Designing a minibinder against an Aureobasidium pullulans protein

The surface this binder covers is a largely nonpolar patch of strands and loops, with a helix along one edge. It belongs to the Cryptic loci regulator 2 N-terminal domain-containing protein of Aureobasidium pullulans. All structures and binding outcomes here are computed, and none is measured.

Target sequence: MANPGVDRWSIQLPYRYPDFSLQVYDFDLSDPFYHSDGRDLANSDLIRVPDHVFLSHLTECYNLKAKVTIYSDHYTNFIGLPRGYGLYAKARPSGIGIDLIVVGHPTGRPYLTMESFCVHVHYIMLETLDECSCELCTVAKEL

Starting binder, 68 residues: MSEREREHEARKRAALERIERLIAQAEGDKRLRILLYIAYLMVLASDESTDAEIQARIDELEERVRRQ

The predicted pose of the binder on its target:
Amino acid sequence: MANPGVDRWSIQLPYRYPDFSLQVYDFDLSDPFYHSDGRDLANSDLIRVPDHVFLSHLTECYNLKAKVTIYSDHYTNFIGLPRGYGLYAKARPSGIGIDLIVVGHPTGRPYLTMESFCVHVHYIMLETLDECSCELCTVAKEL
Amino acid sequence: MSEREREHEARKRAALERIERLIAQAEGDKRLRILLYIAYLMVLASDESTDAEIQARIDELEERVRRQ
Repeated sequence: MANPGVDRWSIQLPYRYPDFSLQVYDFDLSDPFYHSDGRDLANSDLIRVPDHVFLSHLTECYNLKAKVTIYSDHYTNFIGLPRGYGLYAKARPSGIGIDLIVVGHPTGRPYLTMESFCVHVHYIMLETLDECSCELCTVAKEL
Repeated sequence: MSEREREHEARKRAALERIERLIAQAEGDKRLRILLYIAYLMVLASDESTDAEIQARIDELEERVRRQ
């Protein structure tokens, strides 16, 4: 039985799309080649989520939810995170469930959704961060 | 689906149900509930190679729930 909060994150079962004959491409964004802008912002008040969970969420969101288009007949699989970024958990105001936030953006502000972070990851992967239209980059340019 | 995969899926379902019960028992401890939700996410993202690590984590959290 699906938990409503869990279902919204599409995290019920980890899997790849091996049964759909999609071309799977592995990306290790921790490779210096990708030139991440992450700041490795330590935060002792938040609880860090293990990186393999972060990778699973990022991969799923990038391919299924964020609506970033790179190759319509390919599946992008992340096997390494952009340097300086981490996934953290905090309690929801309701006391039921948790919210996941991504910390590391040079503005010092967190991404409140994986979908917003996926836009930034897209530009890291393409090495075009100066063109990034994600929520936090847009705010930074307006200042 | 192979027998190994079915056994792994059964262990995942059992682990998830166990964590849900622990979350309910940790009502007064916000940090412990967050750790339990993270364990839930770890189980969802797990494969066969991480089963022992995940079980050890759940056992540790269960002990904390008992002592709260």

The binder meets the target mainly through its second helix. Each candidate carries replacements in the binder and is compared with the reference, the best design so far, which at first is the starting binder.

How does a candidate with p.Ile34His and p.Tyr37Phe fare?

Result: It ranks far worse, with no reliable pose. In the reference, Ile34 lies against the target's Ile47, Ala91 and Ile98, while Tyr37 hydrogen-bonds to the backbone of target Gly97. Histidine brings polarity to a greasy spot and phenylalanine lacks the hydroxyl, so either could be responsible.

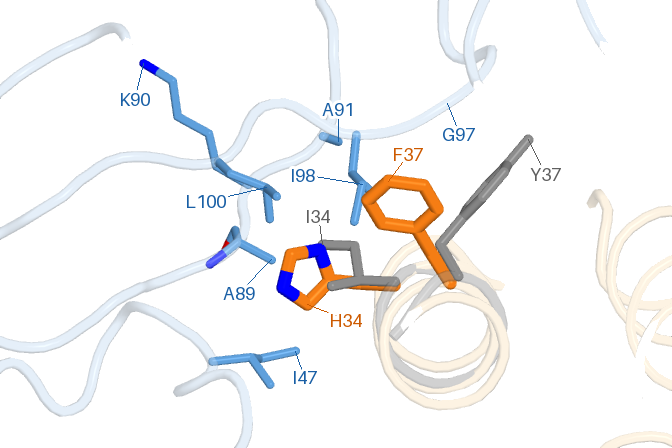
p.Ile34His and p.Tyr37Phe near target Ile47, Ala91, Gly97 and Ile98, with old side chains gray, new ones orange and target residues blue. Throughout, dashed lines are the polar contacts of just the one model drawn; the text counts only contacts that most of the models share.

What follows from p.Ile34Val with p.Leu35Asn?

Result: This candidate ranks better and becomes the reference. Val34 keeps isoleucine's partners and adds the target's Ala89, although binder Lys30 loses touch with target Ala91. Asn35, like the leucine, only grazes target Ile47. The smaller valine may seat the helix more snugly, but the two replacements cannot be credited separately.

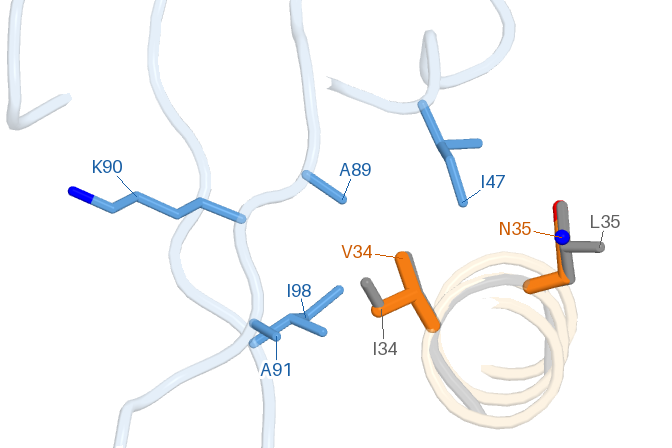
p.Ile34Val and p.Leu35Asn beside target Ile47, Ala89, Ala91 and Ile98.

What happens with p.Arg31Gly and p.Arg33Glu?

Result: By the model, the candidate is far less likely to bind, and its placement is uncertain. The binder's Arg31 rests on target Ile47, and its Arg33 hydrogen-bonds to the backbone of target Gly95. Glycine removes a side chain and tends to loosen helices, while glutamate reverses the charge and cannot donate that bond.

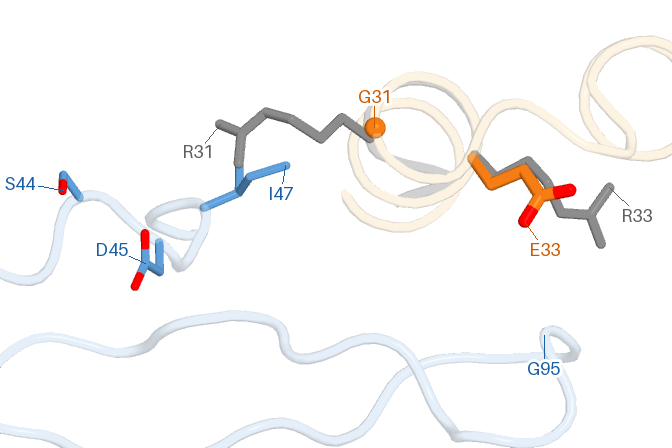
p.Arg31Gly and p.Arg33Glu near target Ser44, Asp45, Ile47 and Gly95.

How do p.Ile38Phe and p.Met42Asp compare with the reference?

Result: The pair ranks far worse and yields no trustworthy complex. Binder Ile38 nestles among the target's Ile47, Val49, Pro50 and Ala89, and Met42 covers target Pro50 and Val53. A rigid ring may crowd the first site, and aspartate would put a charge on the second.

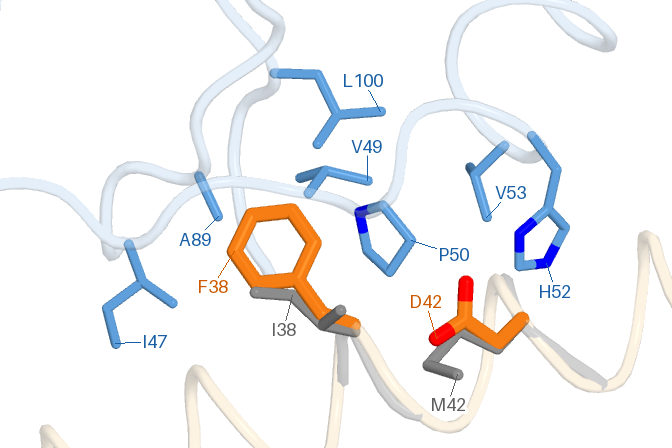
p.Ile38Phe and p.Met42Asp among target Ile47, Val49, Pro50, Val53 and Ala89.

What about p.Arg31Met together with p.Arg33Glu?

Result: This candidate also ranks far worse, without a dependable pose. Methionine could in principle cover target Ile47 as arginine's stem does. Suspicion therefore falls on binder Glu33, shared with the glycine candidate, though both also give up Arg31.

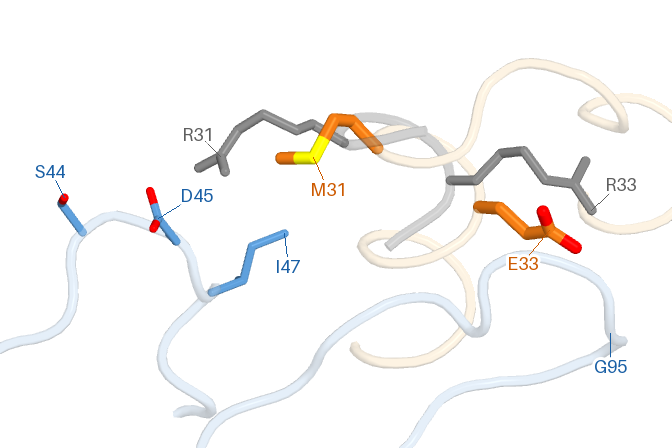
p.Arg31Met and p.Arg33Glu near target Ser44, Asp45, Ile47 and Gly95.

What does p.Tyr37Phe do alone?

Result: It ranks worse. The ring still lies on the target's Gly97 and Ile98, but the hydrogen bond to the Gly97 backbone disappears and the binder shifts. Since only a hydroxyl is removed, that bond probably helps hold the helix in place.

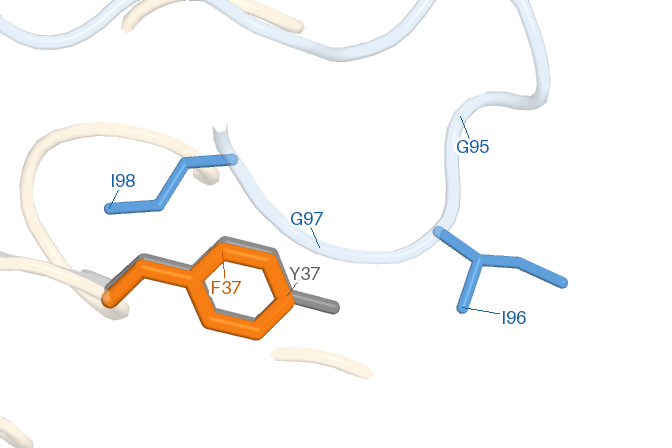
p.Tyr37Phe beside target Gly95, Ile96, Gly97 and Ile98.

Where does p.Tyr37Trp rank?

Result: The model makes this candidate less likely to bind. Tryptophan covers target Gly97 and Ile98 as tyrosine does, but forms no backbone hydrogen bond. A larger ring apparently cannot make up for it.

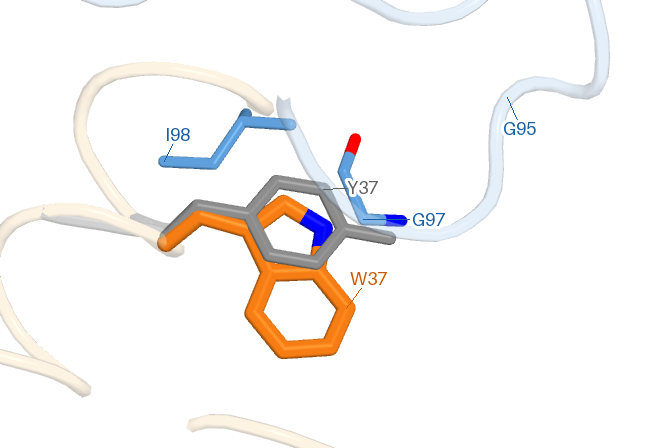
p.Tyr37Trp beside target Gly95, Gly97 and Ile98.

How does the combination of p.Asn35Tyr and p.Tyr37Arg fare?

Result: It ranks far worse, and the model cannot place it with confidence. Arginine can donate hydrogen bonds but offers no aromatic ring to target Gly97 and Ile98. Binder Tyr35 also adds bulk where asparagine just brushes target Ile47, so the cause remains open.

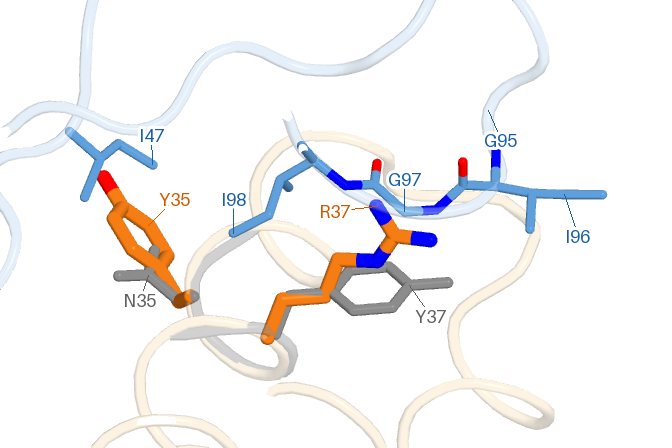
p.Asn35Tyr and p.Tyr37Arg near target Ile47, Gly97 and Ile98.

What is the effect of p.Tyr37Ile?

Result: The candidate ranks far worse, with no convincing pose. Isoleucine is nonpolar but has neither hydroxyl nor ring. Because phenylalanine and tryptophan cost less, a flat face over target Gly97 and Ile98 seems to matter in its own right.

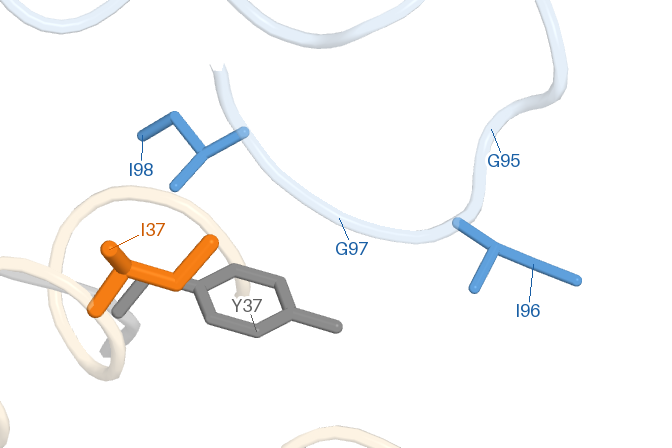
p.Tyr37Ile beside target Gly95, Ile96, Gly97 and Ile98.

And when p.Tyr37Ile comes with p.Ala45Pro?

Result: Again the ranking is far worse and the pose unresolved. Binder Ala45 touches target Val53, and proline could distort the helix there. Yet p.Tyr37Ile alone already has this outcome, so little is learned about proline.

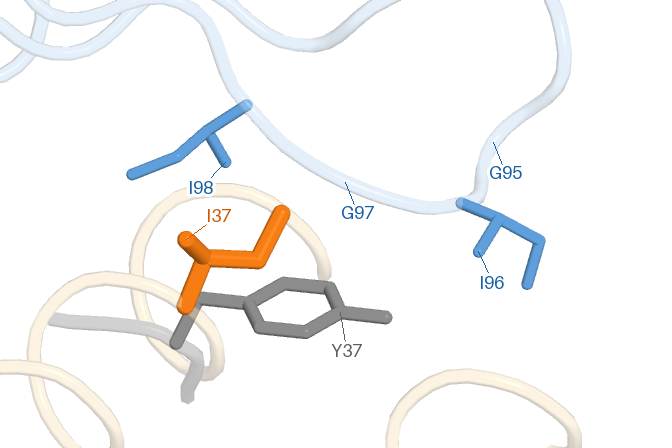
p.Tyr37Ile shown with target Gly95, Ile96, Gly97 and Ile98.

What comes of p.Met42Tyr?

Result: Binding is far less likely, by the model, and no credible pose emerges. Flexible methionine can mould itself to the target's Pro50 and Val53. A stiff ring with a polar tip probably fits that space poorly.

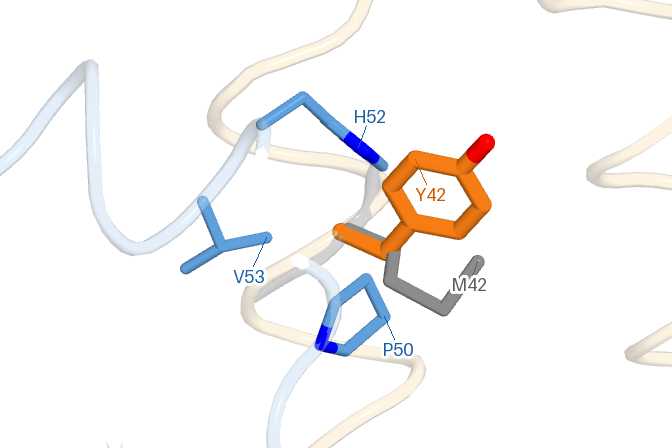
p.Met42Tyr near target Pro50, His52 and Val53.

How does p.Tyr37Phe fare alongside p.Ile38Gln?

Result: This candidate ranks far worse and has no reliable placement. On the same reference, p.Tyr37Phe alone loses its hydrogen bond but still docks, which implicates the glutamine. Its amide presumably sits badly among the target's nonpolar Ile47, Val49, Pro50 and Ala89.

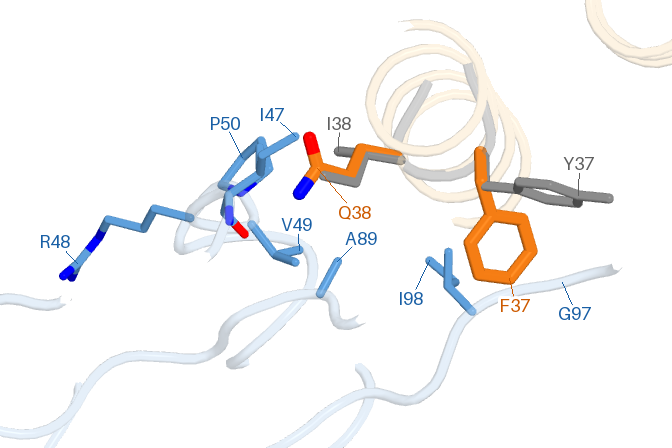
p.Tyr37Phe and p.Ile38Gln near target Ile47, Val49, Pro50, Gly97 and Ile98.

What does p.Ala45Val do?

Result: It is more likely to bind, by the model, and becomes the reference. At the end of the second helix, alanine touches only target Val53, whereas valine also reaches target Ser56. Binder Lys30 regains target Ala91 too. The added methyl groups plausibly fill spare room against the target's helix.

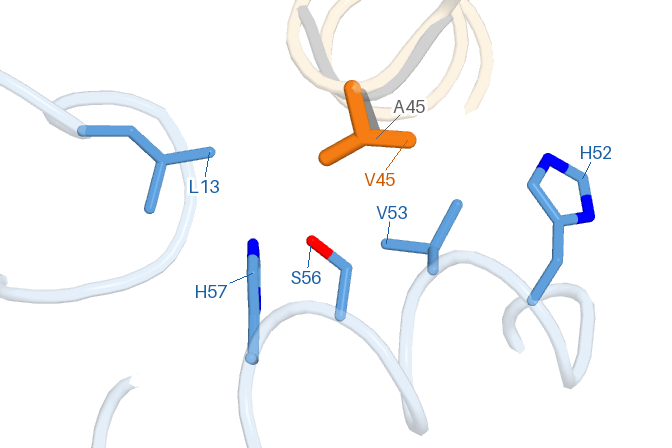
p.Ala45Val near target His52, Val53, Ser56 and His57.

How do p.Glu48Pro, in a loop, and p.Ile54Thr, in the third helix, fare together?

Result: The candidate ranks better and is carried forward as the reference. Neither position has lasting contact with the target before or after, and binder Lys30 again leaves target Ala91. The contacts do not explain the gain. Proline might stiffen the loop, but it is not tested alone.

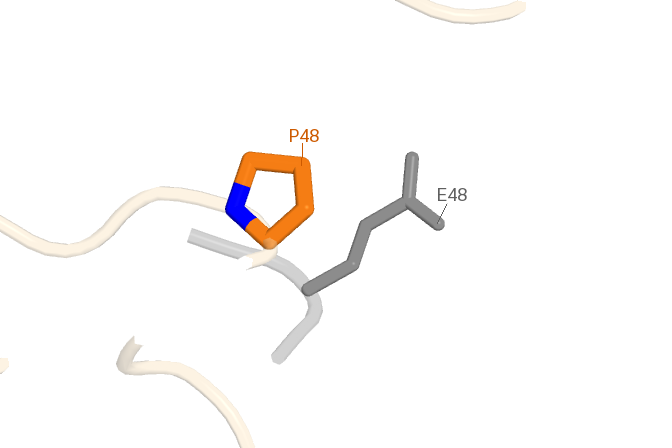
p.Glu48Pro, with no target residue close enough to draw.

What follows from the loop replacements p.Ser2Thr and p.Ser46Ala?

Result: The ranking is about the same, so the reference stays. Both changes are modest, and neither the old nor the new side chains steadily touch the target.

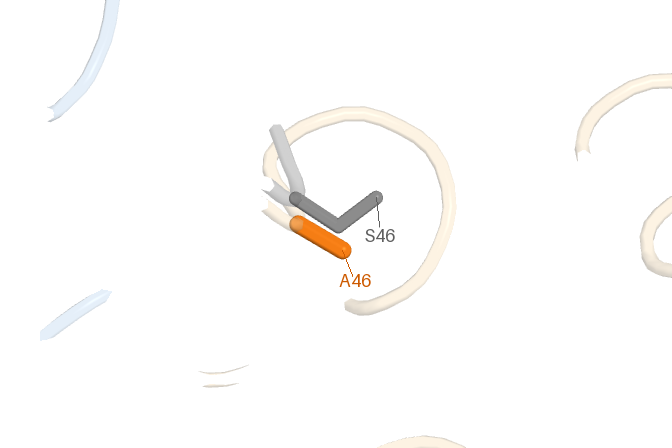
p.Ser46Ala, with no target residue near enough to show.

Where does p.Asn35Glu rank?

Result: It is about level with the reference and is not kept. Binder Asn35 by now rests against target Ile47, and glutamate does likewise. This position probably lies at the rim, where a charge can stay in water.

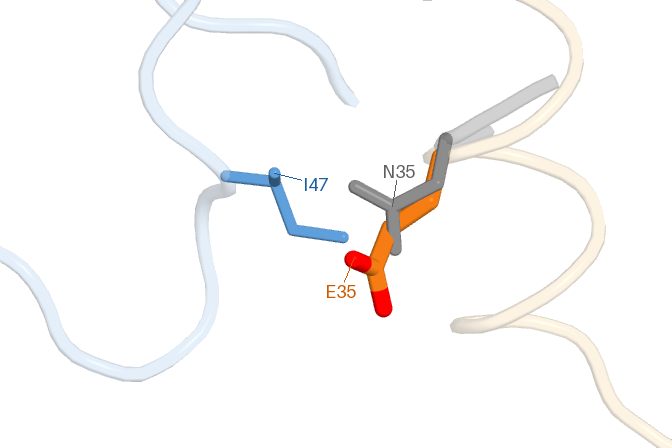
p.Asn35Glu beside target Ile47.

What happens with p.Arg33Ala and p.Tyr40Ile?

Result: By the model, binding is about as likely as before, and the reference stands. Binder Arg33 now only skims target Gly95, and alanine gives up that contact. Binder Tyr40 has no steady partner, while isoleucine just brushes target Val6. Arg33 thus looks dispensable here, so any earlier harm from glutamate may reflect its charge or the different reference.

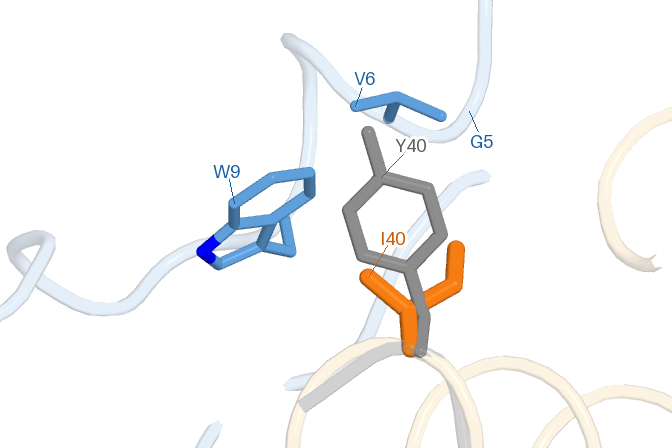
p.Tyr40Ile near target Gly5, Val6 and Trp9.

What is the effect of p.Arg67Ala, in the third helix?

Result: The candidate ranks much the same and is set aside. Neither side chain holds a contact with the target, which fits the lack of change.

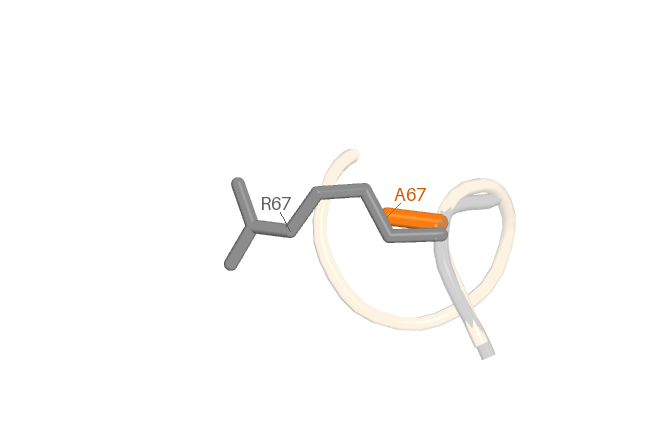
p.Arg67Ala, with no target residue in drawing range.

How does a candidate with p.Arg31Phe and p.Val45Trp fare?

Result: It ranks worse. Phe31 stays on target Ile47 but loses the hydrogen bond that Arg31 now makes to the backbone of target Ser44. Trp45 keeps the target's Val53 and Ser56 and adds His57 and Glu60. Meanwhile binder Val34 parts from target Ala89, and Asn35 from target Ile47. The bulky rings may ease the helix off its seat, though neither can be blamed alone.

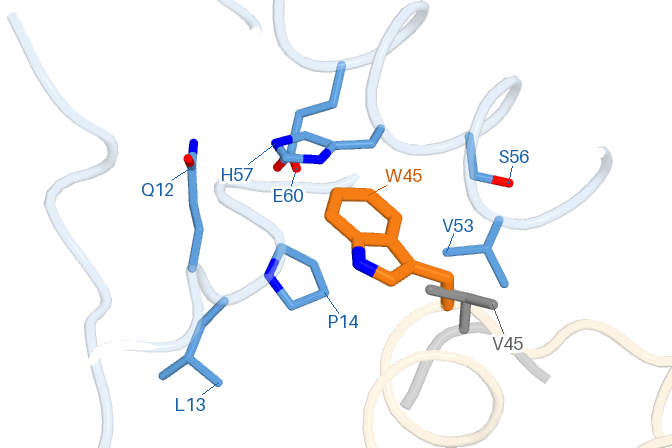
p.Val45Trp near target Val53, Ser56, His57 and Glu60.

The best design overall carries p.Ile34Val, p.Leu35Asn, p.Ala45Val, p.Glu48Pro and p.Ile54Thr. It ranks far better than the start, and its interface is predicted with confidence.

Final binder: MSEREREHEARKRAALERIERLIAQAEGDKRLRVNLYIAYLMVLVSDPSTDAETQARIDELEERVRRQ

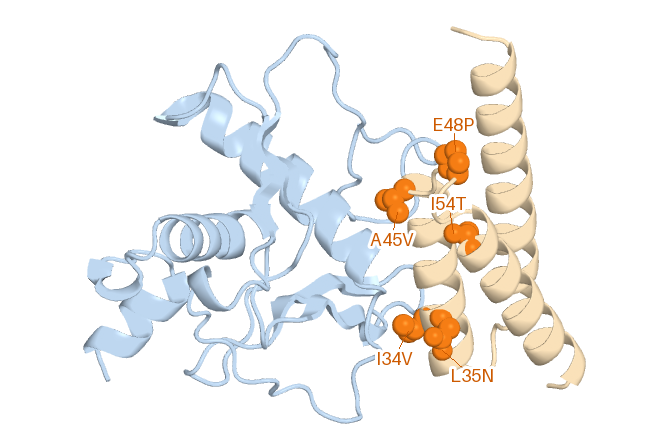
The whole final complex, with the target pale blue, the binder pale orange and side chains that differ from the start as orange spheres.

The predictions favor a helix with closely fitting nonpolar side chains and well-placed hydrogen bonds to the target's backbone. The clearest preference is for tyrosine at binder position 37, its ring on target Gly97 and Ile98 and its hydroxyl bonded to Gly97. Around it, binder Val34 and Ile38 cover the patch around target Ile47 and Ala89, Leu41 meets target Leu100, and flexible Met42 spans target Pro50 and Val53. At the ends, binder Arg31 bonds to target Ser44, Val45 outranks alanine against the target's helix, and Thr50 touches target His52.

The predictions argue against removing the ring or hydroxyl of binder Tyr37, putting glutamine at position 38, or putting tyrosine at 42. With less certainty, because the replacements come in pairs, they disfavor histidine at 34, phenylalanine at 38, acidic residues at 33 or 42, and large rings at 31 and 45. Binder positions 2, 35, 40, 46 and 67 appear to leave more freedom.